Mutating an antibody Fv against ThiS

The target is the sulfur carrier protein ThiS from Bacteroidota: MTISINNQEQIVSANSSIVSILEELCLSKDGIAIAVNNEIITKSKWSQTVIEGKDTITIIQATQGG

The starting Fv, numbered sequentially along each chain, is: VH: QVQLVQSGAEVKKPGSSVKVSCKASGGSISDFRVSWVRQAPGQGLEWMGWINPKNGETNYAQKFQGRVIITADESSNTAYMELNSLKSEDTAVYYCAKSGYSYDSDDDNSPASALDIWGQGTMVTVSS VL: DIVLTQTPLSLPVSLGDQASISCRSSQSLPDFLGTNNFHWYLQKPGQSPKLLIYKVSNRFSGVPDRFSGSGSGTDFTLKISRVEAEDLGVYFCSQLLPHFRYTFGAGTKLELK

Computed backbone of the complex, before any changes:
Amino acid sequence: MTISINNQEQIVSANSSIVSILEELCLSKDGIAIAVNNEIITKSKWSQTVIEGKDTITIIQATQGG
Amino acid sequence: QVQLVQSGAEVKKPGSSVKVSCKASGGSISDFRVSWVRQAPGQGLEWMGWINPKNGETNYAQKFQGRVIITADESSNTAYMELNSLKSEDTAVYYCAKSGYSYDSDDDNSPASALDIWGQGTMVTVSS
Amino acid sequence: DIVLTQTPLSLPVSLGDQASISCRSSQSLPDFLGTNNFHWYLQKPGQSPKLLIYKVSNRFSGVPDRFSGSGSGTDFTLKISRVEAEDLGVYFCSQLLPHFRYTFGAGTKLELK
Repeated sequence: MTISINNQEQIVSANSSIVSILEELCLSKDGIAIAVNNEIITKSKWSQTVIEGKDTITIIQATQGG
Repeated sequence: QVQLVQSGAEVKKPGSSVKVSCKASGGSISDFRVSWVRQAPGQGLEWMGWINPKNGETNYAQKFQGRVIITADESSNTAYMELNSLKSEDTAVYYCAKSGYSYDSDDDNSPASALDIWGQGTMVTVSS
Repeated sequence: DIVLTQTPLSLPVSLGDQASISCRSSQSLPDFLGTNNFHWYLQKPGQSPKLLIYKVSNRFSGVPDRFSGSGSGTDFTLKISRVEAEDLGVYFCSQLLPHFRYTFGAGTKLELK
């Protein structure tokens, strides 16, 4: 499945939730916010939110170190 | 704390199959991705594949594609790895290991995709 | 295929020595959002591998601060500031390949002189 993350195409596993996509990208859940199609998805909904092939994901990192 | 406990050692003939189990305790098998990694005697580590037990999706290393089947059973809290058409070079210790991600936890500071908990290993000997 | 080449393959030390282990990737993998999907594991004699360092430089829970990791691109290093007996064993580097797949280096055996 090909999706757009921060204006870059990424190939991820089909039927992936937000949490699964973060895992595949090796991103910590710490210090990030996620929007899908310009709508913020709260962290408590990440495991339930399944991403489709034309979705646009914006990941915002707020950490100052790391 | 999650623990992974594997089934006991097996001796197999060439051409047969083996199915190794990996039982989780202290957490649900459906909360994390499970990988299988093998180590031939005196050799390094070789990744075989993973399962995402939440949705049943699998991914296999090319070397094992067509010979390996990885499954998970939520009711028994157990993942399985089946390797078919065994050869003598399949003699190895087989490990299950979990990804550090939890699907249903809001915990931060996880080791992400690293394999943070490993089973004790299962020796499989293939000899005629 | 991505190959991880560890050097040295055997590292004899005396207790209290500083130790340094290198891992070189045959290719630089894409690094999304500045993350490096590069990890270190320690396998002590007769035991399963254990996670030591994740994401290049982060110590896993319970790992002493004498262990440090560094690197970027294709070159990664694990350092032990003062080797203790419990540090002996085989160290493996690992890198996450595209599509959430893994590869491992051949290992470096840390052993007493």

All structures and binding effects here are computed, not measured.

Is VH E57->I + VH S102->Q deleterious to binding? Prediction: yes, deleterious. CDR-H2 trades an acid for a hydrophobic side chain, and CDR-H3 gains a longer polar one. Neither version docks convincingly, so contacts cannot explain the decline. The starting sequence remains the working design.

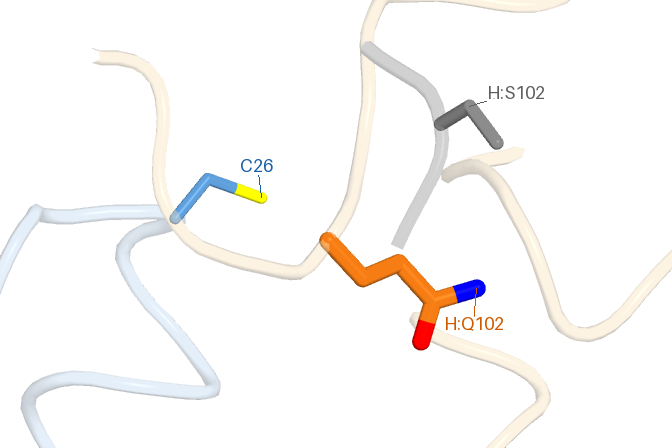
VH S102->Q near target C26, with the earlier binder overlaid on the new pose; old side chains are gray, new ones orange and target residues blue. Throughout, dashed lines are the polar contacts of just the one model drawn; only those that persist from model to model count as bonds in the text.

What does VH N55->Y + VL V56->A do to binding? Prediction: it leaves binding about the same. An aromatic ring enters CDR-H2 and a CDR-L2 side chain shrinks, but the placement on ThiS stays uncertain. Neither mutation is kept.

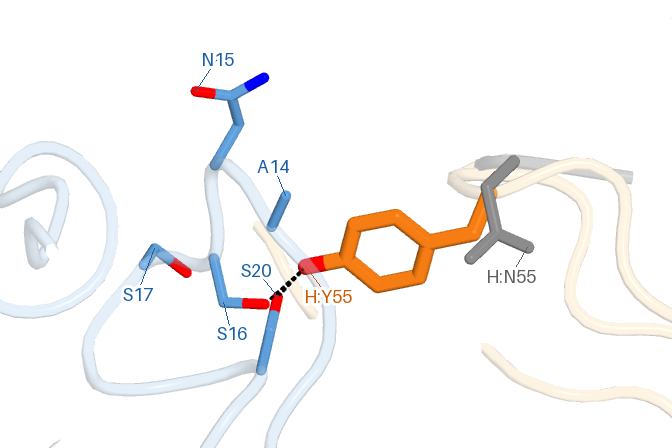
VH N55->Y near target N15, S16, S17 and S20, with the earlier binder overlaid.

Does VL N37->M + VL K55->I lose or gain affinity relative to the working design? Prediction: it loses affinity. Hydrophobic side chains replace an amide in CDR-L1 and a positive charge in CDR-L2. Both give up hydrogen-bonding groups, though no reliable structure shows whether that is the cause. The pair is dropped.

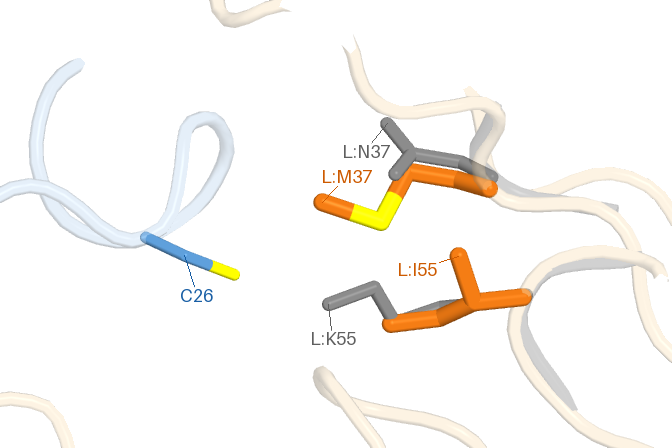
VL N37->M + VL K55->I near target C26, with the earlier binder overlaid.

What follows from VH S102->A + VH D106->R + VH N109->Y for target engagement? Prediction: probably weaker engagement. CDR-H3 loses a hydroxyl, reverses a charge and gains a ring. Docking remains unsettled, no single mutation can be blamed, and the working design stands.

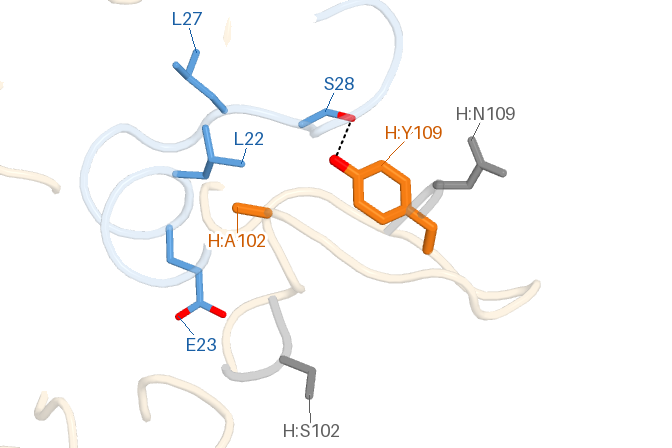
VH S102->A + VH N109->Y near target L22, E23, L27 and S28, with the earlier binder overlaid.

Good or bad for binding: VL L33->H + VL F100->L? Prediction: bad. CDR-L1 becomes more polar and CDR-L3 loses an aromatic ring. There are no trustworthy contacts to compare, and both mutations are discarded.

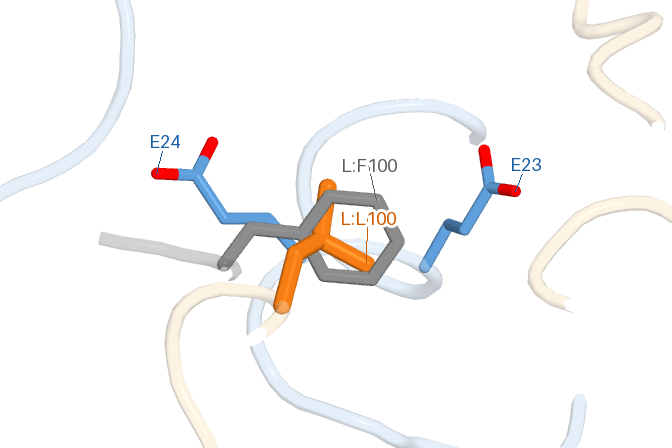
VL F100->L near target E23 and E24.

Is VH Y101->R + VH D108->L + VH A112->P deleterious to binding? Prediction: yes. These mutations make CDR-H3 less negative and restrict its backbone with a proline. The binding mode is still unresolved, leaving the cause open, and the starting sequence stays.

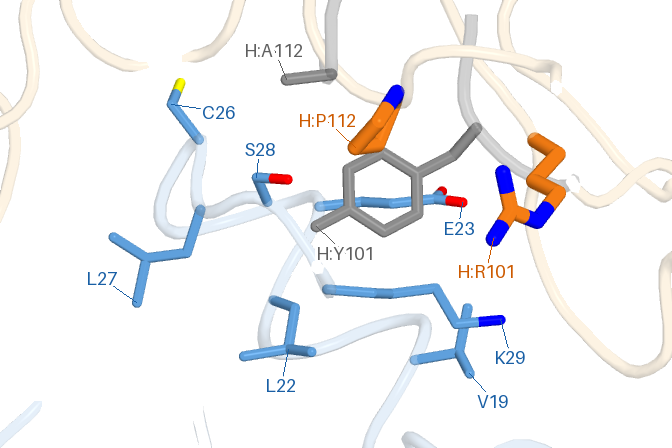
VH Y101->R + VH A112->P near target V19, L22, E23, L27 and K29.

What does VH N109->D + VL F32->I do to binding? Prediction: it enhances binding. A well-defined complex now appears. VH D109, in CDR-H3, lies against target S28 and K29, hydrogen bonding to S28 and to the K29 backbone. VL I32, in CDR-L1, rests on target L27. A carboxylate plausibly suits the polar part of this target loop and a compact hydrophobic side chain suits its leucine, though their contributions cannot be separated. This becomes the working design.

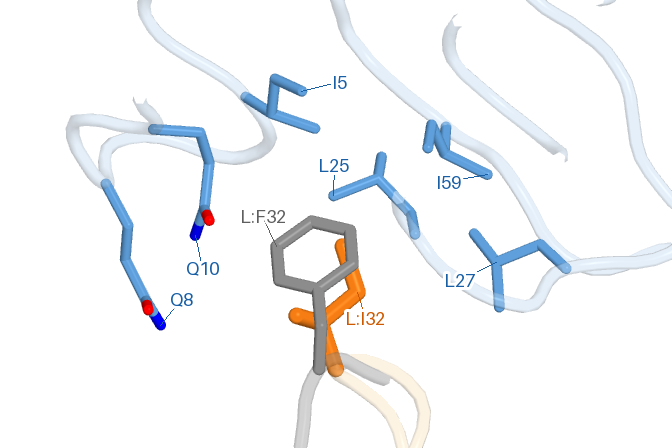
VL F32->I among target I5, Q10, L25, L27 and I59.

Does VL D31->S + VL R101->P lose or gain affinity? Prediction: it loses affinity. VL D31 lies against target L27, whereas the serine only grazes target Q8. VL position 101, in CDR-L3, has no lasting contact in either form. The binder shifts, losing the hydrogen bond from VH Y103 to target E23 and the packing of VH A112 on target S28 and VL L33 on target Q61. The proline may reshape its loop, but either mutation could contribute. Neither is kept.

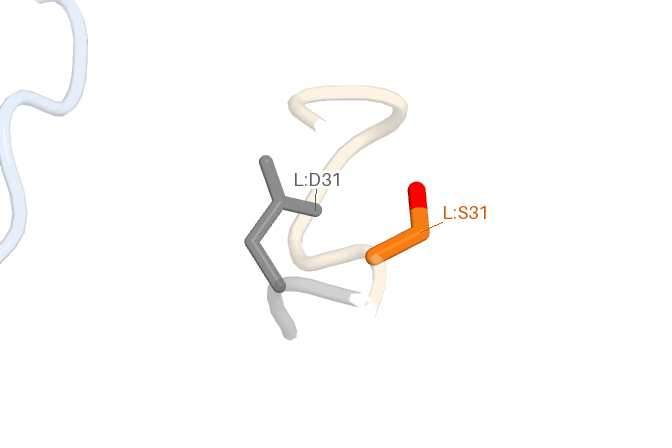
VL D31->S with the earlier binder overlaid and no target residue close enough to draw.

How does VH S110->R + VL F60->E affect target engagement? Prediction: probably weaker engagement. VH S110, in CDR-H3, only brushes target S28 and D30, and VL F60, in CDR-L2, makes no consistent contact. The variant nevertheless loses its defined placement, which such marginal contacts do not explain. The working design is unchanged.

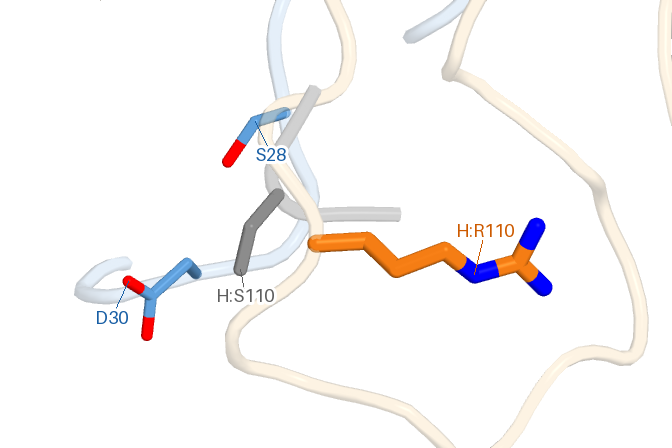
VH S110->R near target S28 and D30.

Good or bad for binding: VL D31->H + VL L33->Q? Prediction: bad, by a wide margin. Both original CDR-L1 residues lean on target L27, and VL L33 also meets target Q61. The variant has no dependable docking. A polar glutamine probably covers the target leucine poorly, although the bulkier histidine may share the blame. Both are dropped.

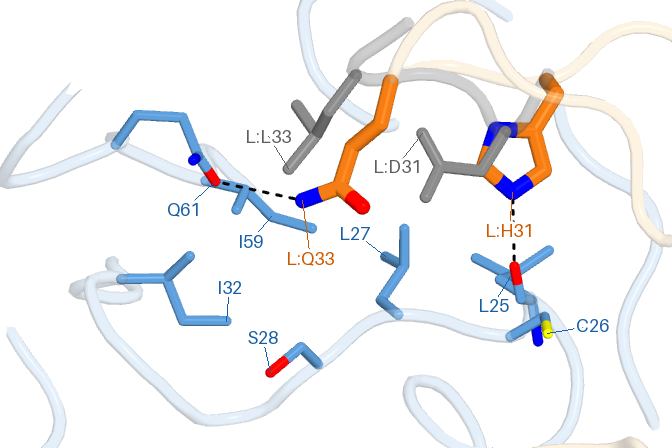
VL D31->H + VL L33->Q near target C26, L27, I59 and Q61.

Is VH D109->E + VL K55->H deleterious to binding? Prediction: yes, deleterious. VH D109 hydrogen bonds to target S28 and K29, while VL K55 skims target C26, L27 and S28. After mutation, the complex becomes uncertain. Glutamate keeps the charge but reaches farther, so it may miss those bonds; histidine also gives up most of the lysine's charge. The working design keeps both originals.

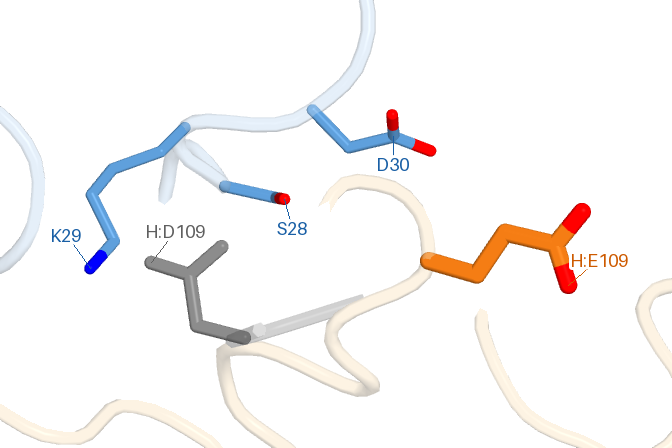
VH D109->E near target S28, K29 and D30, with the variant overlaid on the earlier pose.

What does VH R33->K + VH Y101->V + VL I32->A do to binding? Prediction: it impairs binding severely. In the working design, VH R33 in CDR-H1 forms a salt bridge with target E23. VH Y101 covers target E23 and L27 and hydrogen bonds to the L27 backbone, and VL I32 also touches that leucine. The variant has no convincing placement. Smaller side chains likely leave this surface uncovered, and lysine may not match arginine's bonding geometry. None is kept.

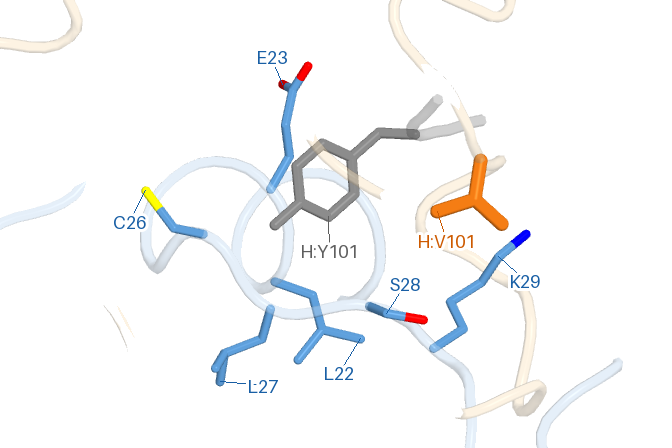
VH Y101->V near target L22, E23, L27 and K29, with the variant overlaid on the earlier pose.

Does VH D104->S + VH S110->R lose or gain affinity? Prediction: it gains affinity. Position 104 in CDR-H3 gives up a backbone hydrogen bond to target K29 and merely brushes target S47. VH R110 has no persistent contact, and VH A112 leaves target S28. However, VH D109 gains a salt bridge with target K29, VH D108 meets target D30, and VL I32 reaches target I5. The benefit therefore seems indirect, perhaps from rearranging a very acidic loop. VH S110->R fared worse alongside VL F60->E, so its company appears to matter. Both mutations join the working design.

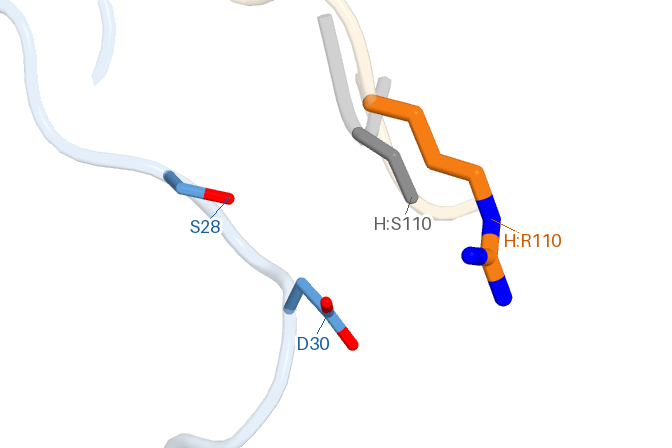
VH S110->R near target S28 and D30.

What follows from VL P30->V + VL D31->S + VL F60->E for target engagement? Prediction: probably stronger engagement. VL positions 30 and 60 make no regular contact before or after, and VL S31 touches target L27 more lightly than the aspartate does. The binder shifts: VH Y101 leaves target C26 and L27 to lie against V19 and hydrogen bond to its backbone, while VH R33 settles against target E23. Removing the proline may let CDR-L1 adjust, but no variant tests that alone. All three are kept, although two appeared earlier in unfavorable combinations.

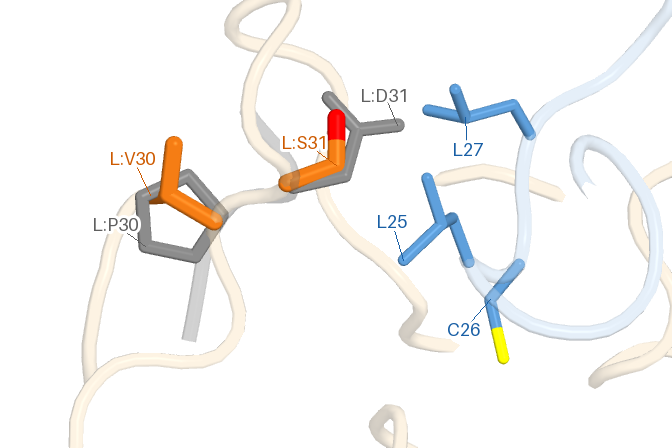
VL P30->V + VL D31->S near target L25, C26 and L27.

Good or bad for binding: VH A112->S + VL I32->P? Prediction: very bad. VH S112 retains the alanine's contact with target E23 and adds a hydrogen bond to its backbone. But where VL I32 nestles against target I5, Q10 and L27, proline only grazes Q8 and Q10. CDR-H3 also loses the hydrogen bonds from VH Y103 to target K29 and VH D108 to target D30, and the salt bridge from VH D107 to target K43. Lost hydrophobic packing plausibly outweighs the new bond, though the serine is not tested alone. Both are dropped.

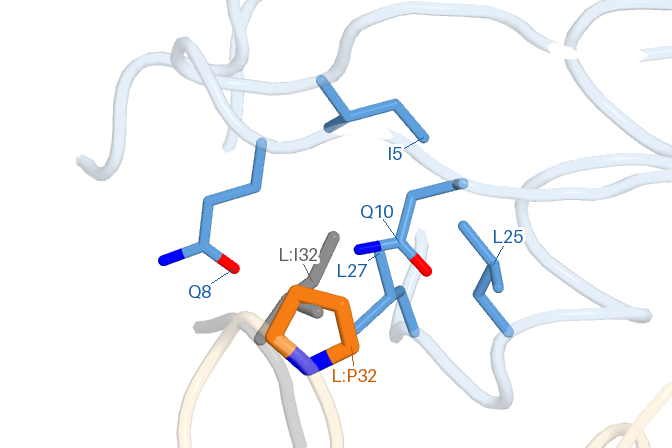
VL I32->P near target I5, Q8, Q10 and L27.

The best design carries VH D104->S + VH N109->D + VH S110->R and VL P30->V + VL D31->S + VL F32->I + VL F60->E. It is predicted to bind far better than the start, with a confidently modelled interface: VH: QVQLVQSGAEVKKPGSSVKVSCKASGGSISDFRVSWVRQAPGQGLEWMGWINPKNGETNYAQKFQGRVIITADESSNTAYMELNSLKSEDTAVYYCAKSGYSYSSDDDDRPASALDIWGQGTMVTVSS VL: DIVLTQTPLSLPVSLGDQASISCRSSQSLVSILGTNNFHWYLQKPGQSPKLLIYKVSNRESGVPDRFSGSGSGTDFTLKISRVEAEDLGVYFCSQLLPHFRYTFGAGTKLELK

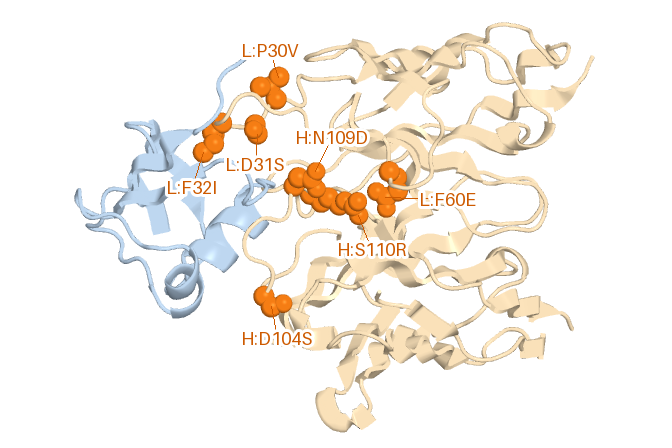
The final complex, with ThiS pale blue, the Fv pale orange and mutated side chains as orange spheres.

The predictions favor hydrophobic cover around target L27: isoleucine at VL 32, reaching target I5, and leucine at VL 33, reaching target I59 and Q61. VH P111, VL L96 and VL P98 surround neighboring target C26. On the target helix, they favor arginine at VH 33 to pair with E23, supported by hydrogen bonds from VH N52 and VH Y103, and a large tyrosine at VH 101 across V19, L22 and E23.

The polar target loop is met by CDR-H3 backbone hydrogen bonds to K29 and D30, a short aspartate at VH 109, and lysine at VL 55, which bonds to S28 and pairs with D30. VH D107 supplies the opposite charge for target K43.

The predictions argue against shrinking VH Y101 or VL I32, putting proline at VL 32, making VL 33 polar, or assuming that a similar charge can stand in at VH 33 or VH 109. Every variant combines mutations, so these preferences are inferences, and peripheral positions are best judged in combination.